Biochemist: The target is a DNA binding protein Tfx C-terminal domain-containing protein from unclassified Candidatus Bathyarchaeota.

Target sequence: MTDEQLDILGFRIDGLKQGEIARRLGTTRQNVSLIERRARGNILKAEATLRAYRRLQTAATVELKPSTHLVDVPRMLVDAADDTGVKISIDFALVYKELRDEASGSISGTRVVKPILLHILRNGRVDVEPI

Starting minibinder sequence: SDEEELRELFRLFRENYRELERLERRMRRRGNEEVVALIQRMKDFLEIAMEAIDEVLESGDVSEESVEAFRILAELGEMYFEEVKSILRQ

Predicted starting complex, target first:
């Protein structure tokens, strides 16, 4: 992440549009757009790296197939954890907050409509990955 | 407090569990095996949720995020319970 990339992201967070940023930096809107795209690409790569590292720590994965009812998810997680000898974290209920926050496009009402992977980590946490 | 809210959610889950036990007995007497199976799925959900609340309370580490997560579980449970009641109204 270059200093220029950080500056541009900071301006965007403050609500400035790309044209305003270009005027402040003495450059073109096109150049600001390119640098912003590179900065966001760096963020996505860093997030993907952290996700990959967490998956190296995965003890089990549960697939929520389309038509799965969310009421069944706690049993599915408990059963998968028992099969691997991992005790699910006391915060396993946070899975539902993550489902709402990160996988809402894969859920309709009480049912899954697109596949979702639940990764049970060796430390007992559960990560949500919509596919 | 967050601990008080979590204890209130536990009582709600326990009350719902008891209501489901009464409904299950009625449905068994009527031979309604389909609804009995739906009730058993919800009872299993509530048992796991109540056990998780007990573990959080025993830890002494109760956060606003944990309480919010259990509120979401409570909302899901209510939606499912209404689905079961709707089937009974036919």
């Amino acid at each position: 992440m270059t200093d220029e990339q950080l500056d541009i992201l900071g301006f965007r967070i403050d609500g400035l549009k790309q044209g305003e940023i270009a005027r402040r930096l003495g450059t073109t809107r096109q150049n600001v757009s390119l640098i912003e795209r590179r900065a966001r690409g760096n963020i996505l790569k860093a997030e993907a790296t952290l996700r990959a590292y967490r998956r190296l720590q995965t003890a089990a994965t549960v697939e929520l197939k389309p038509s799965t009812h969310l009421v069944d998810v706690p049993r599915m997680l408990v059963d998968a954890a028992d099969d691997t000898g991992v005790k699910i974290s006391i915060d396993f209920a946070l899975v539902y907050k993550e489902l709402r926050d990160e996988a809402s496009g894969s859920i309709s009402g009480t049912r899954v409509v697109k596949p979702i992977l639940l990764h049970i980590l060796r430390n007992g946490r559960v990560d949500v990955e919509p596919i | 407090s967050d601990e008080e809210e979590l204890r209130e959610l536990f009582r709600l889950f326990r009350e719902n569990y008891r209501e489901l036990e009464r409904l299950e007995r009625r449905m068994r007497r009527r031979g309604n095996e389909e609804v009995v199976a739906l009730i058993q799925r919800m009872k299993d959900f509530l048992e796991i949720a109540m056990e998780a609340i007990d573990e959080v309370l025993e830890s002494g580490d109760v956060s606003e995020e944990s309480v919010e997560a259990f509120r979401i579980l409570a909302e899901l449970g209510e939606m499912y319970f209404e689905e079961v009641k709707s089937i009974l109204r036919q």

Structural biologist: All the structures and binding effects we discuss are computed, and none is measured.

Biochemist: The first mutant is Glu55Ala, in the binder's second helix, where the glutamate rests against target Ile90. What happens?

Structural biologist: The modelled interface is essentially unchanged. Alanine still reaches Ile90, which suggests the carboxylate adds little. The starting design remains the incumbent.

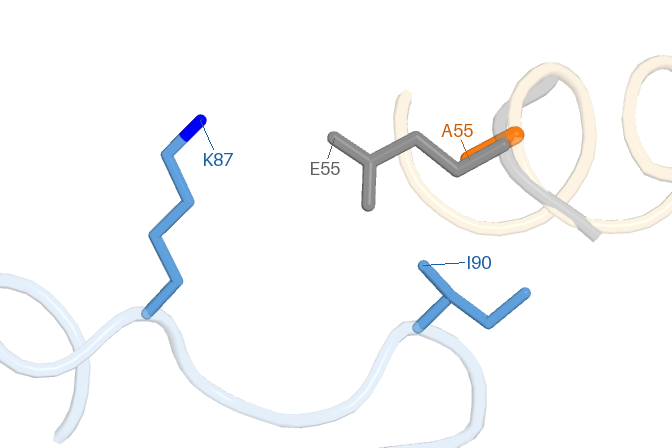
Glu55Ala near target Lys87 and Ile90, with the old side chain gray, the new one orange and target residues blue. In every panel, a dashed line is a polar contact in that particular model; the description keeps to bonds found in a majority of the models.

Biochemist: In the same helix, Phe45 lies against target Val71 and Pro74. What about Phe45Arg?

Structural biologist: The modelled interface deteriorates sharply. Arginine reaches the same residues, but probably pays for bringing a charge onto a nonpolar patch. Binder Tyr80 gains hydrogen bonds, while the binder loses its contacts with target Ile90 and Asp91.

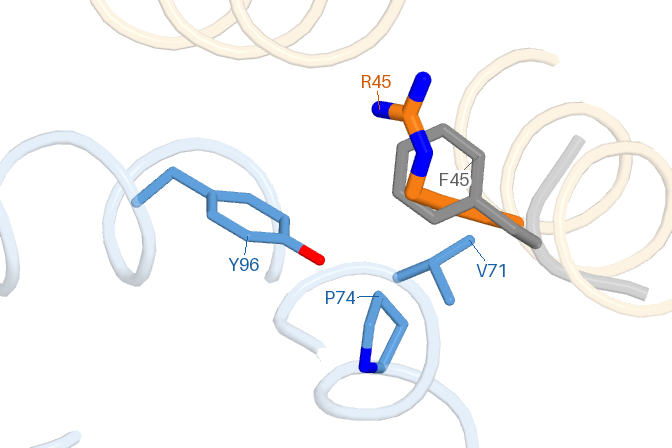
Phe45Arg with target Val71, Pro74 and Tyr96.

Biochemist: Tyr80, in the binder's third helix, leans on target His69 and Val71. How does Tyr80Gln fare?

Structural biologist: It makes the modelled interface deteriorate. Glutamine hydrogen-bonds to target His69 and Thr110 and touches Val71, but the second helix loses contacts with target Ile90 and Phe92. The new bonds apparently cannot replace the ring's broad surface.

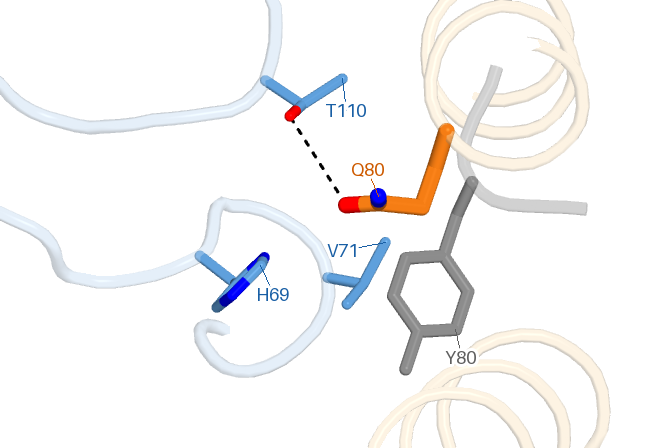
Tyr80Gln with target His69, Val71 and Thr110.

Biochemist: Ile72, also in the third helix, nestles against target Tyr96, Lys97 and Arg100. And Ile72Phe?

Structural biologist: There is a large deterioration, and the binder can no longer be placed reliably. That leaves no contacts to interpret, though a rigid ring may be too bulky where isoleucine fits.

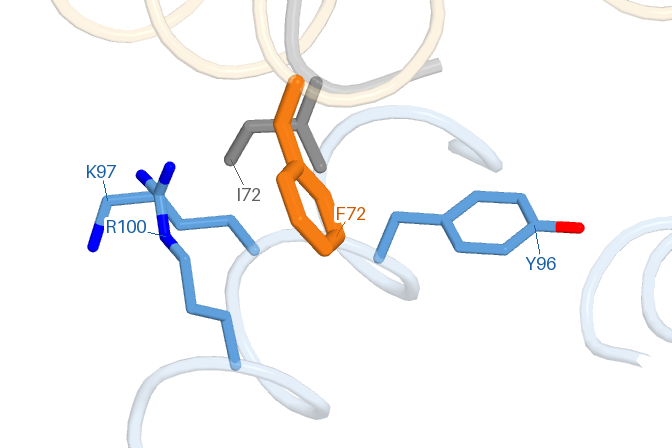
Ile72Phe with target Tyr96, Lys97 and Arg100.

Biochemist: One turn earlier, binder Ala69 meets target Ala93 and Leu94. What does Ala69Ile do?

Structural biologist: The modelled interface deteriorates severely, with no dependable binding arrangement. I infer that the helices approach too closely here to admit a branched side chain.

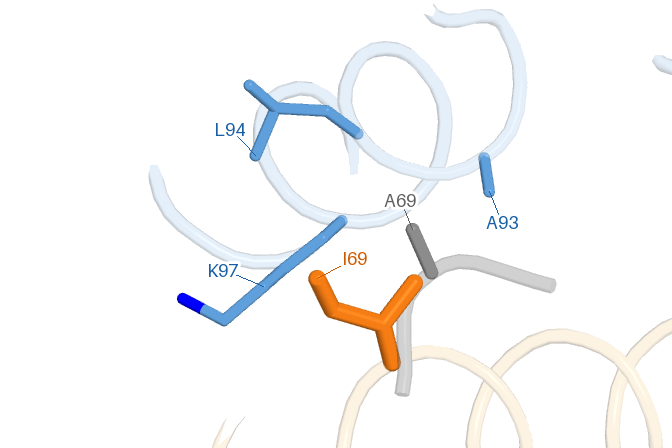
Ala69Ile with target Ala93, Leu94 and Lys97.

Biochemist: Ser59, at the end of the binder's second helix, only grazes target Ile90. What comes of Ser59Phe?

Structural biologist: The modelled interface holds about level. The ring also just brushes Ile90, so it seems to bury little surface. Binder Ser66 loses its hydrogen bond to target Asp91 without evident cost. Serine stays.

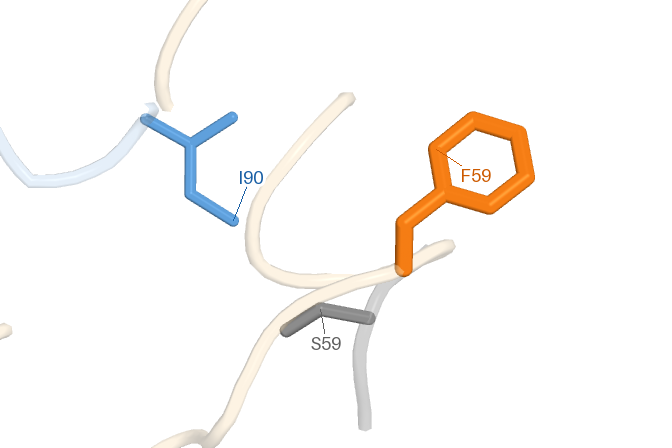
Ser59Phe with target Ile90.

Biochemist: Glu68, in the binder's third helix, touches target Lys97 and forms a salt bridge with Arg100. How about Glu68Asp?

Structural biologist: It makes no appreciable difference. The shorter aspartate gives up the bridge and only skims Lys97. Perhaps the ion pair is worth little because water competes for both charges. The incumbent stands.

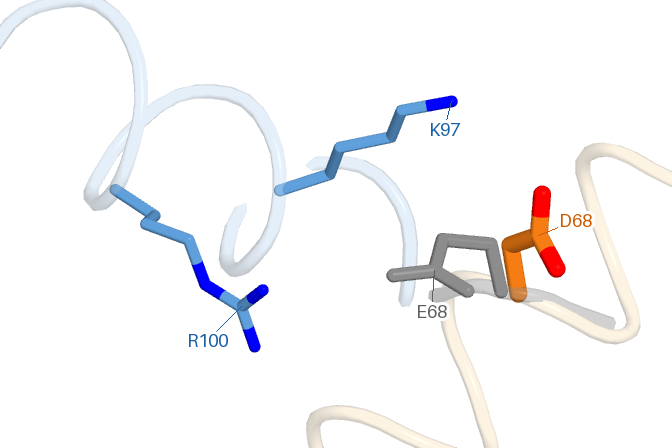
Glu68Asp with target Lys97 and Arg100.

Biochemist: Back to binder Glu55, beside target Ile90. What does Glu55Asp give?

Structural biologist: Much the same modelled interface, with the Ile90 contact preserved. Given the alanine result too, neither length nor charge seems important here. Glutamate stays.

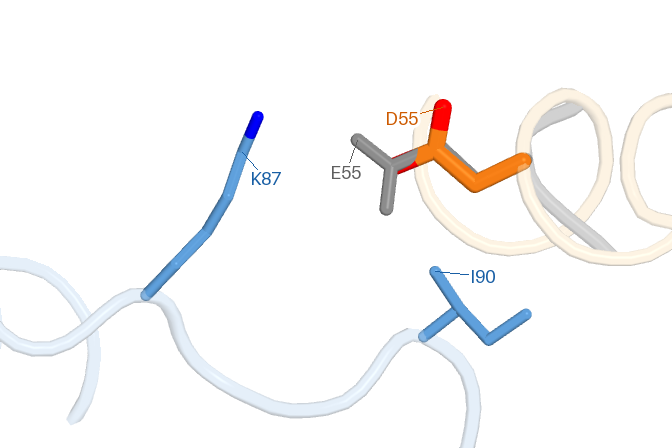
Glu55Asp with target Lys87 and Ile90.

Biochemist: Next is Ala69Gly, removing the binder methyl group that meets target Ala93 and Leu94. The result?

Structural biologist: The modelled interface improves, and this mutant becomes the incumbent. Glycine makes only light contact with target Ala93, Tyr96 and Lys97. Binder Glu55 now hydrogen-bonds to target Ser89, while the contacts with Ile90 and Asp91 disappear. Glycine usually destabilizes a helix, but here it may let the binder settle more comfortably against the target, which fits isoleucine's poor showing.

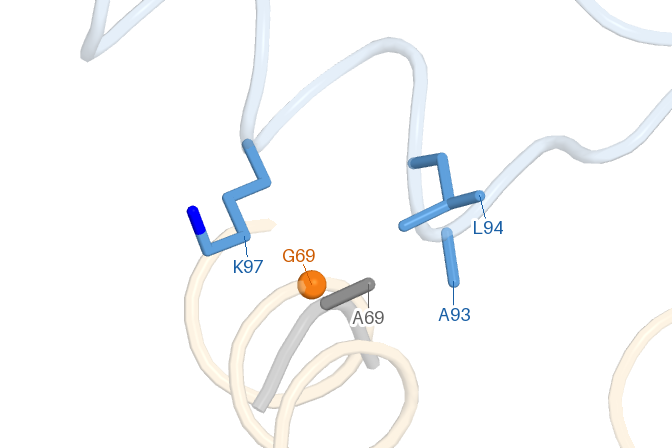
Ala69Gly with target Ala93, Leu94 and Lys97.

Biochemist: Its neighbor, binder Phe70, sits against target Ala93. What does Phe70His do to the new incumbent?

Structural biologist: The modelled interface deteriorates. Histidine keeps the Ala93 contact, but its polar ring is probably a poorer cover for a methyl group. Other contacts shift too: target Arg100 pairs with binder Glu75 instead of Glu68, and binder Leu76 leaves target Thr110.

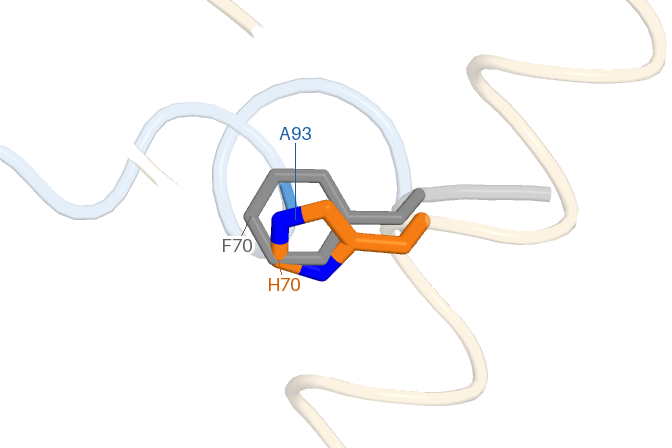
Phe70His with target Ala93.

Biochemist: Late in the third helix, Glu83 hydrogen-bonds to the target's loop residues His69 and Thr110. What about Glu83Gln?

Structural biologist: The result is a deterioration. Glutamine retains the Thr110 bond but loses His69, which bonds to binder Tyr80 instead. Since the amide is similar in size, the carboxylate's charge or its ability to accept hydrogen bonds at both oxygens probably matters.

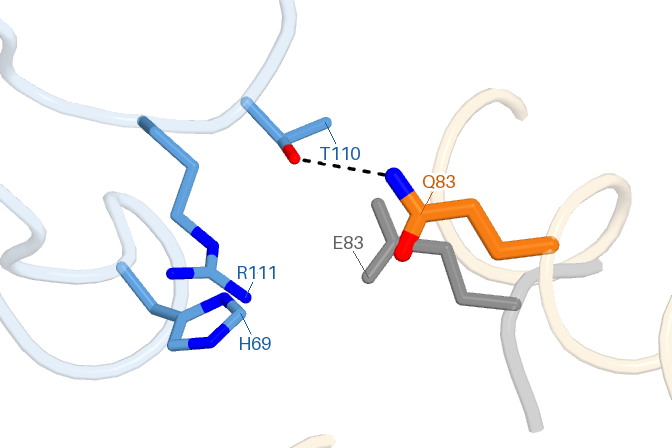
Glu83Gln with target His69, Thr110 and Arg111.

Biochemist: Near the start of that helix, Glu65 lies along target Leu94 and Lys97. And Glu65Asp?

Structural biologist: The modelled interface hardly changes. Aspartate forms a salt bridge with Lys97 but loses Leu94, possibly an even trade. The incumbent keeps glutamate.

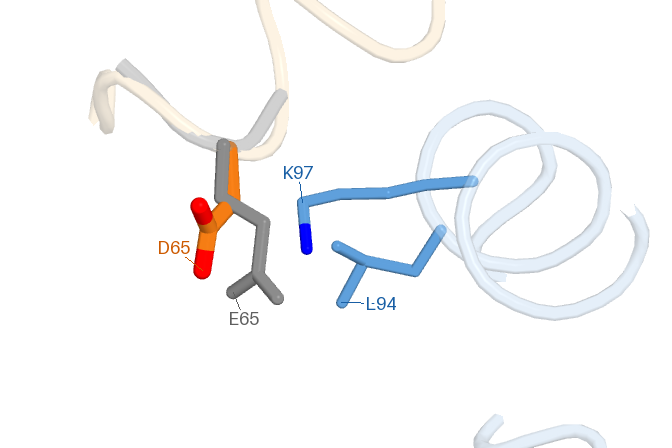
Glu65Asp with target Leu94 and Lys97.

Biochemist: Binder Gly69 lightly touches target Ala93, Tyr96 and Lys97. How does Gly69Tyr turn out?

Structural biologist: The modelled interface deteriorates greatly, and the binder's placement becomes uncertain. The ring probably wedges the helices apart.

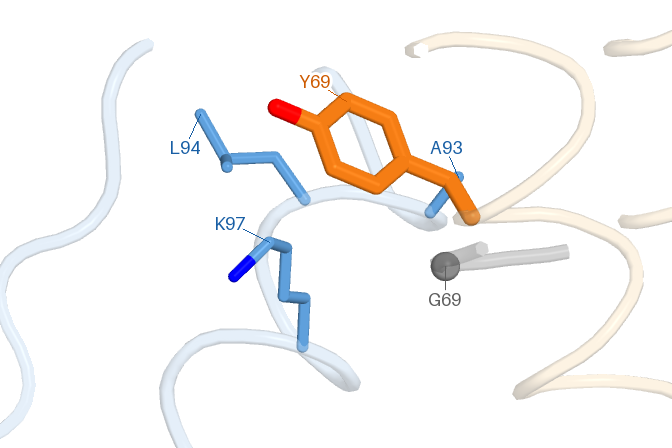
Gly69Tyr with target Ala93, Leu94 and Lys97.

Biochemist: And Gly69Met, putting a flexible chain against those same target residues?

Structural biologist: Again there is a steep deterioration and no trustworthy arrangement. Branched, aromatic and flexible side chains all fare badly, so size is the likely problem.

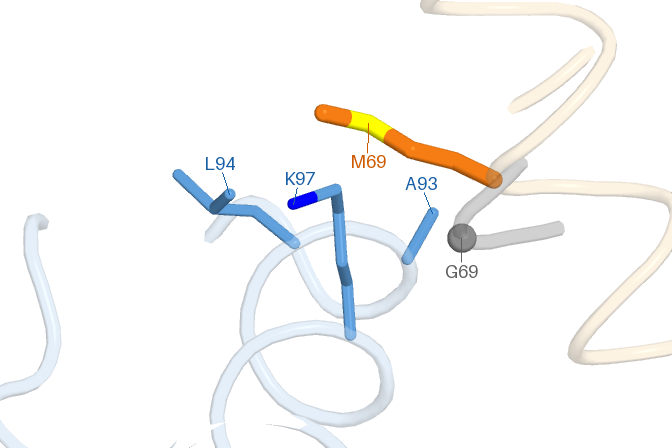
Gly69Met with target Ala93, Leu94 and Lys97.

Biochemist: Glu68Asp comes up again, now alongside Gly69. The glutamate still touches target Lys97 and pairs with Arg100. What happens in this setting?

Structural biologist: The modelled interface is about as good as the incumbent's, although aspartate has no persistent contact with the target. The bridge again looks dispensable, and the substitution is not carried forward.

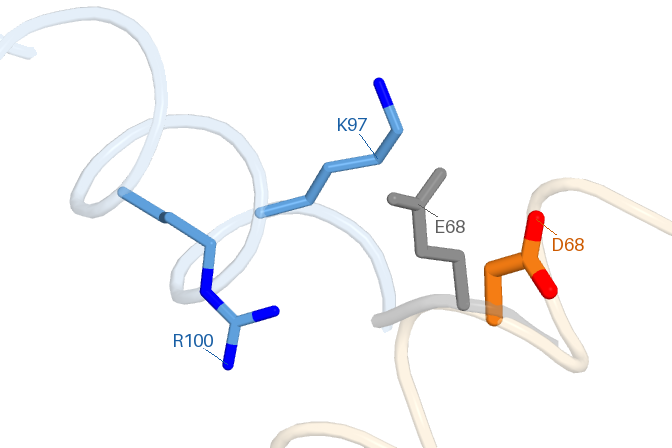
Glu68Asp with target Lys97 and Arg100.

Biochemist: In the binder's second helix, Ile48 fits against target Pro74, Arg75, Val78 and Phe92. What follows from Ile48Ala?

Structural biologist: Deterioration of the modelled interface. Alanine makes no lasting contact with that patch, and the binder also loses touch with target Phe92 at Ala52 and Ser89 at Glu55. The smaller side chain probably leaves a hydrophobic hollow unfilled.

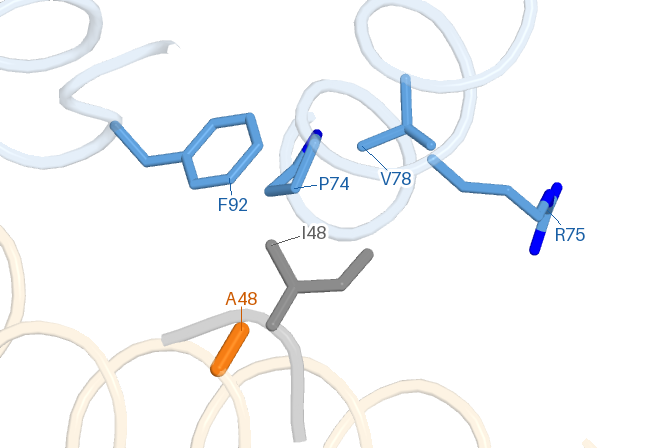
Ile48Ala with target Pro74, Arg75, Val78 and Phe92.

Biochemist: What about Glu83Phe, at the binder position that hydrogen-bonds to target His69 and Thr110?

Structural biologist: The modelled interface deteriorates heavily. Phenylalanine cannot make those bonds and finds no stable contact in exchange. Glutamine preserves part of the bonding and costs less, consistent with a site that needs a polar partner.

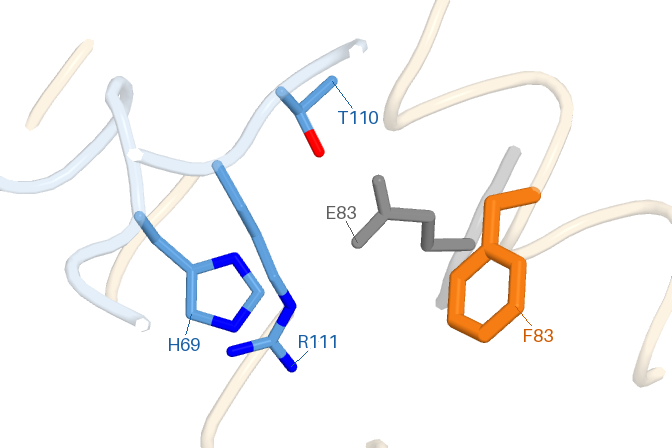
Glu83Phe with target His69, Thr110 and Arg111.

Biochemist: Leu73, midway along the binder's third helix, rests on target Tyr96 in the incumbent. What does Leu73Met do?

Structural biologist: It improves the modelled interface, and this mutant takes over as the incumbent. Methionine still lies against Tyr96, which binder Phe45 now reaches too, while binder Ala52 leaves target Phe92 and Glu68 leaves Lys97. A flexible, sulfur-containing chain may fit the ring better. The contacts alone don't explain the gain, since Phe45 also reaches Tyr96 in some poorer mutants.

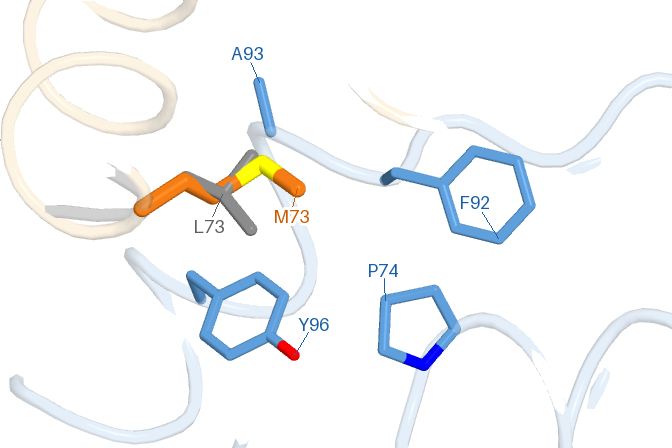
Leu73Met with target Pro74, Phe92, Ala93 and Tyr96.

Biochemist: Which design is best overall?

Structural biologist: The one carrying Ala69Gly and Leu73Met. Its modelled interface is greatly improved over the start, and its placement is predicted with confidence.

Final sequence: SDEEELRELFRLFRENYRELERLERRMRRRGNEEVVALIQRMKDFLEIAMEAIDEVLESGDVSEESVEGFRIMAELGEMYFEEVKSILRQ

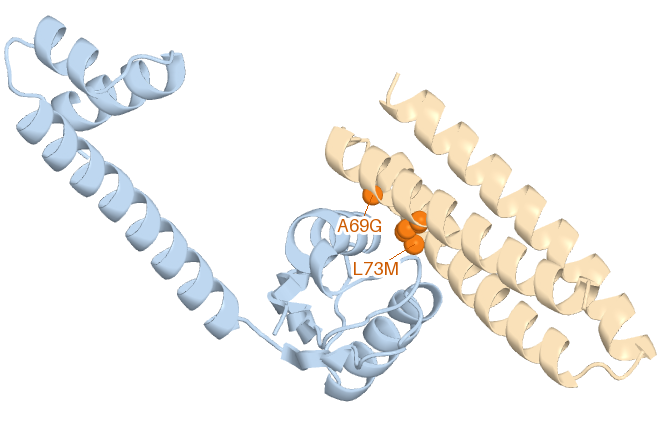
The final complex, with the target pale blue, the binder pale orange and side chains that differ from the start as orange spheres.

Biochemist: So what does this target want from a binder?

Structural biologist: The predictions favor a closely fitted, largely hydrophobic center. On the binder's second helix, that means Phe45 against target Val71, Pro74 and Tyr96, and Ile48 against Pro74, Arg75 and Phe92. On the third, they favor glycine at 69, phenylalanine at 70 over target Ala93, and isoleucine at 72 and methionine at 73 against target Tyr96. Toward the target's loops, they favor the ring of Tyr80 beside His69 and the carboxylate of Glu83 bonding to His69 and Thr110.

Binder Leu76 and Met79 also touch the target, and Arg41 and Asp44 form salt bridges with its Asp72 and Arg75, but no mutant tests their worth. Binder positions 55, 59, 65 and 68 tolerate the substitutions tried. The predictions argue against bulk at 69, a ring at 72, a positive charge at 45, a small side chain at 48, polar replacements for the rings at 70 and 80, and loss of the carboxylate at 83.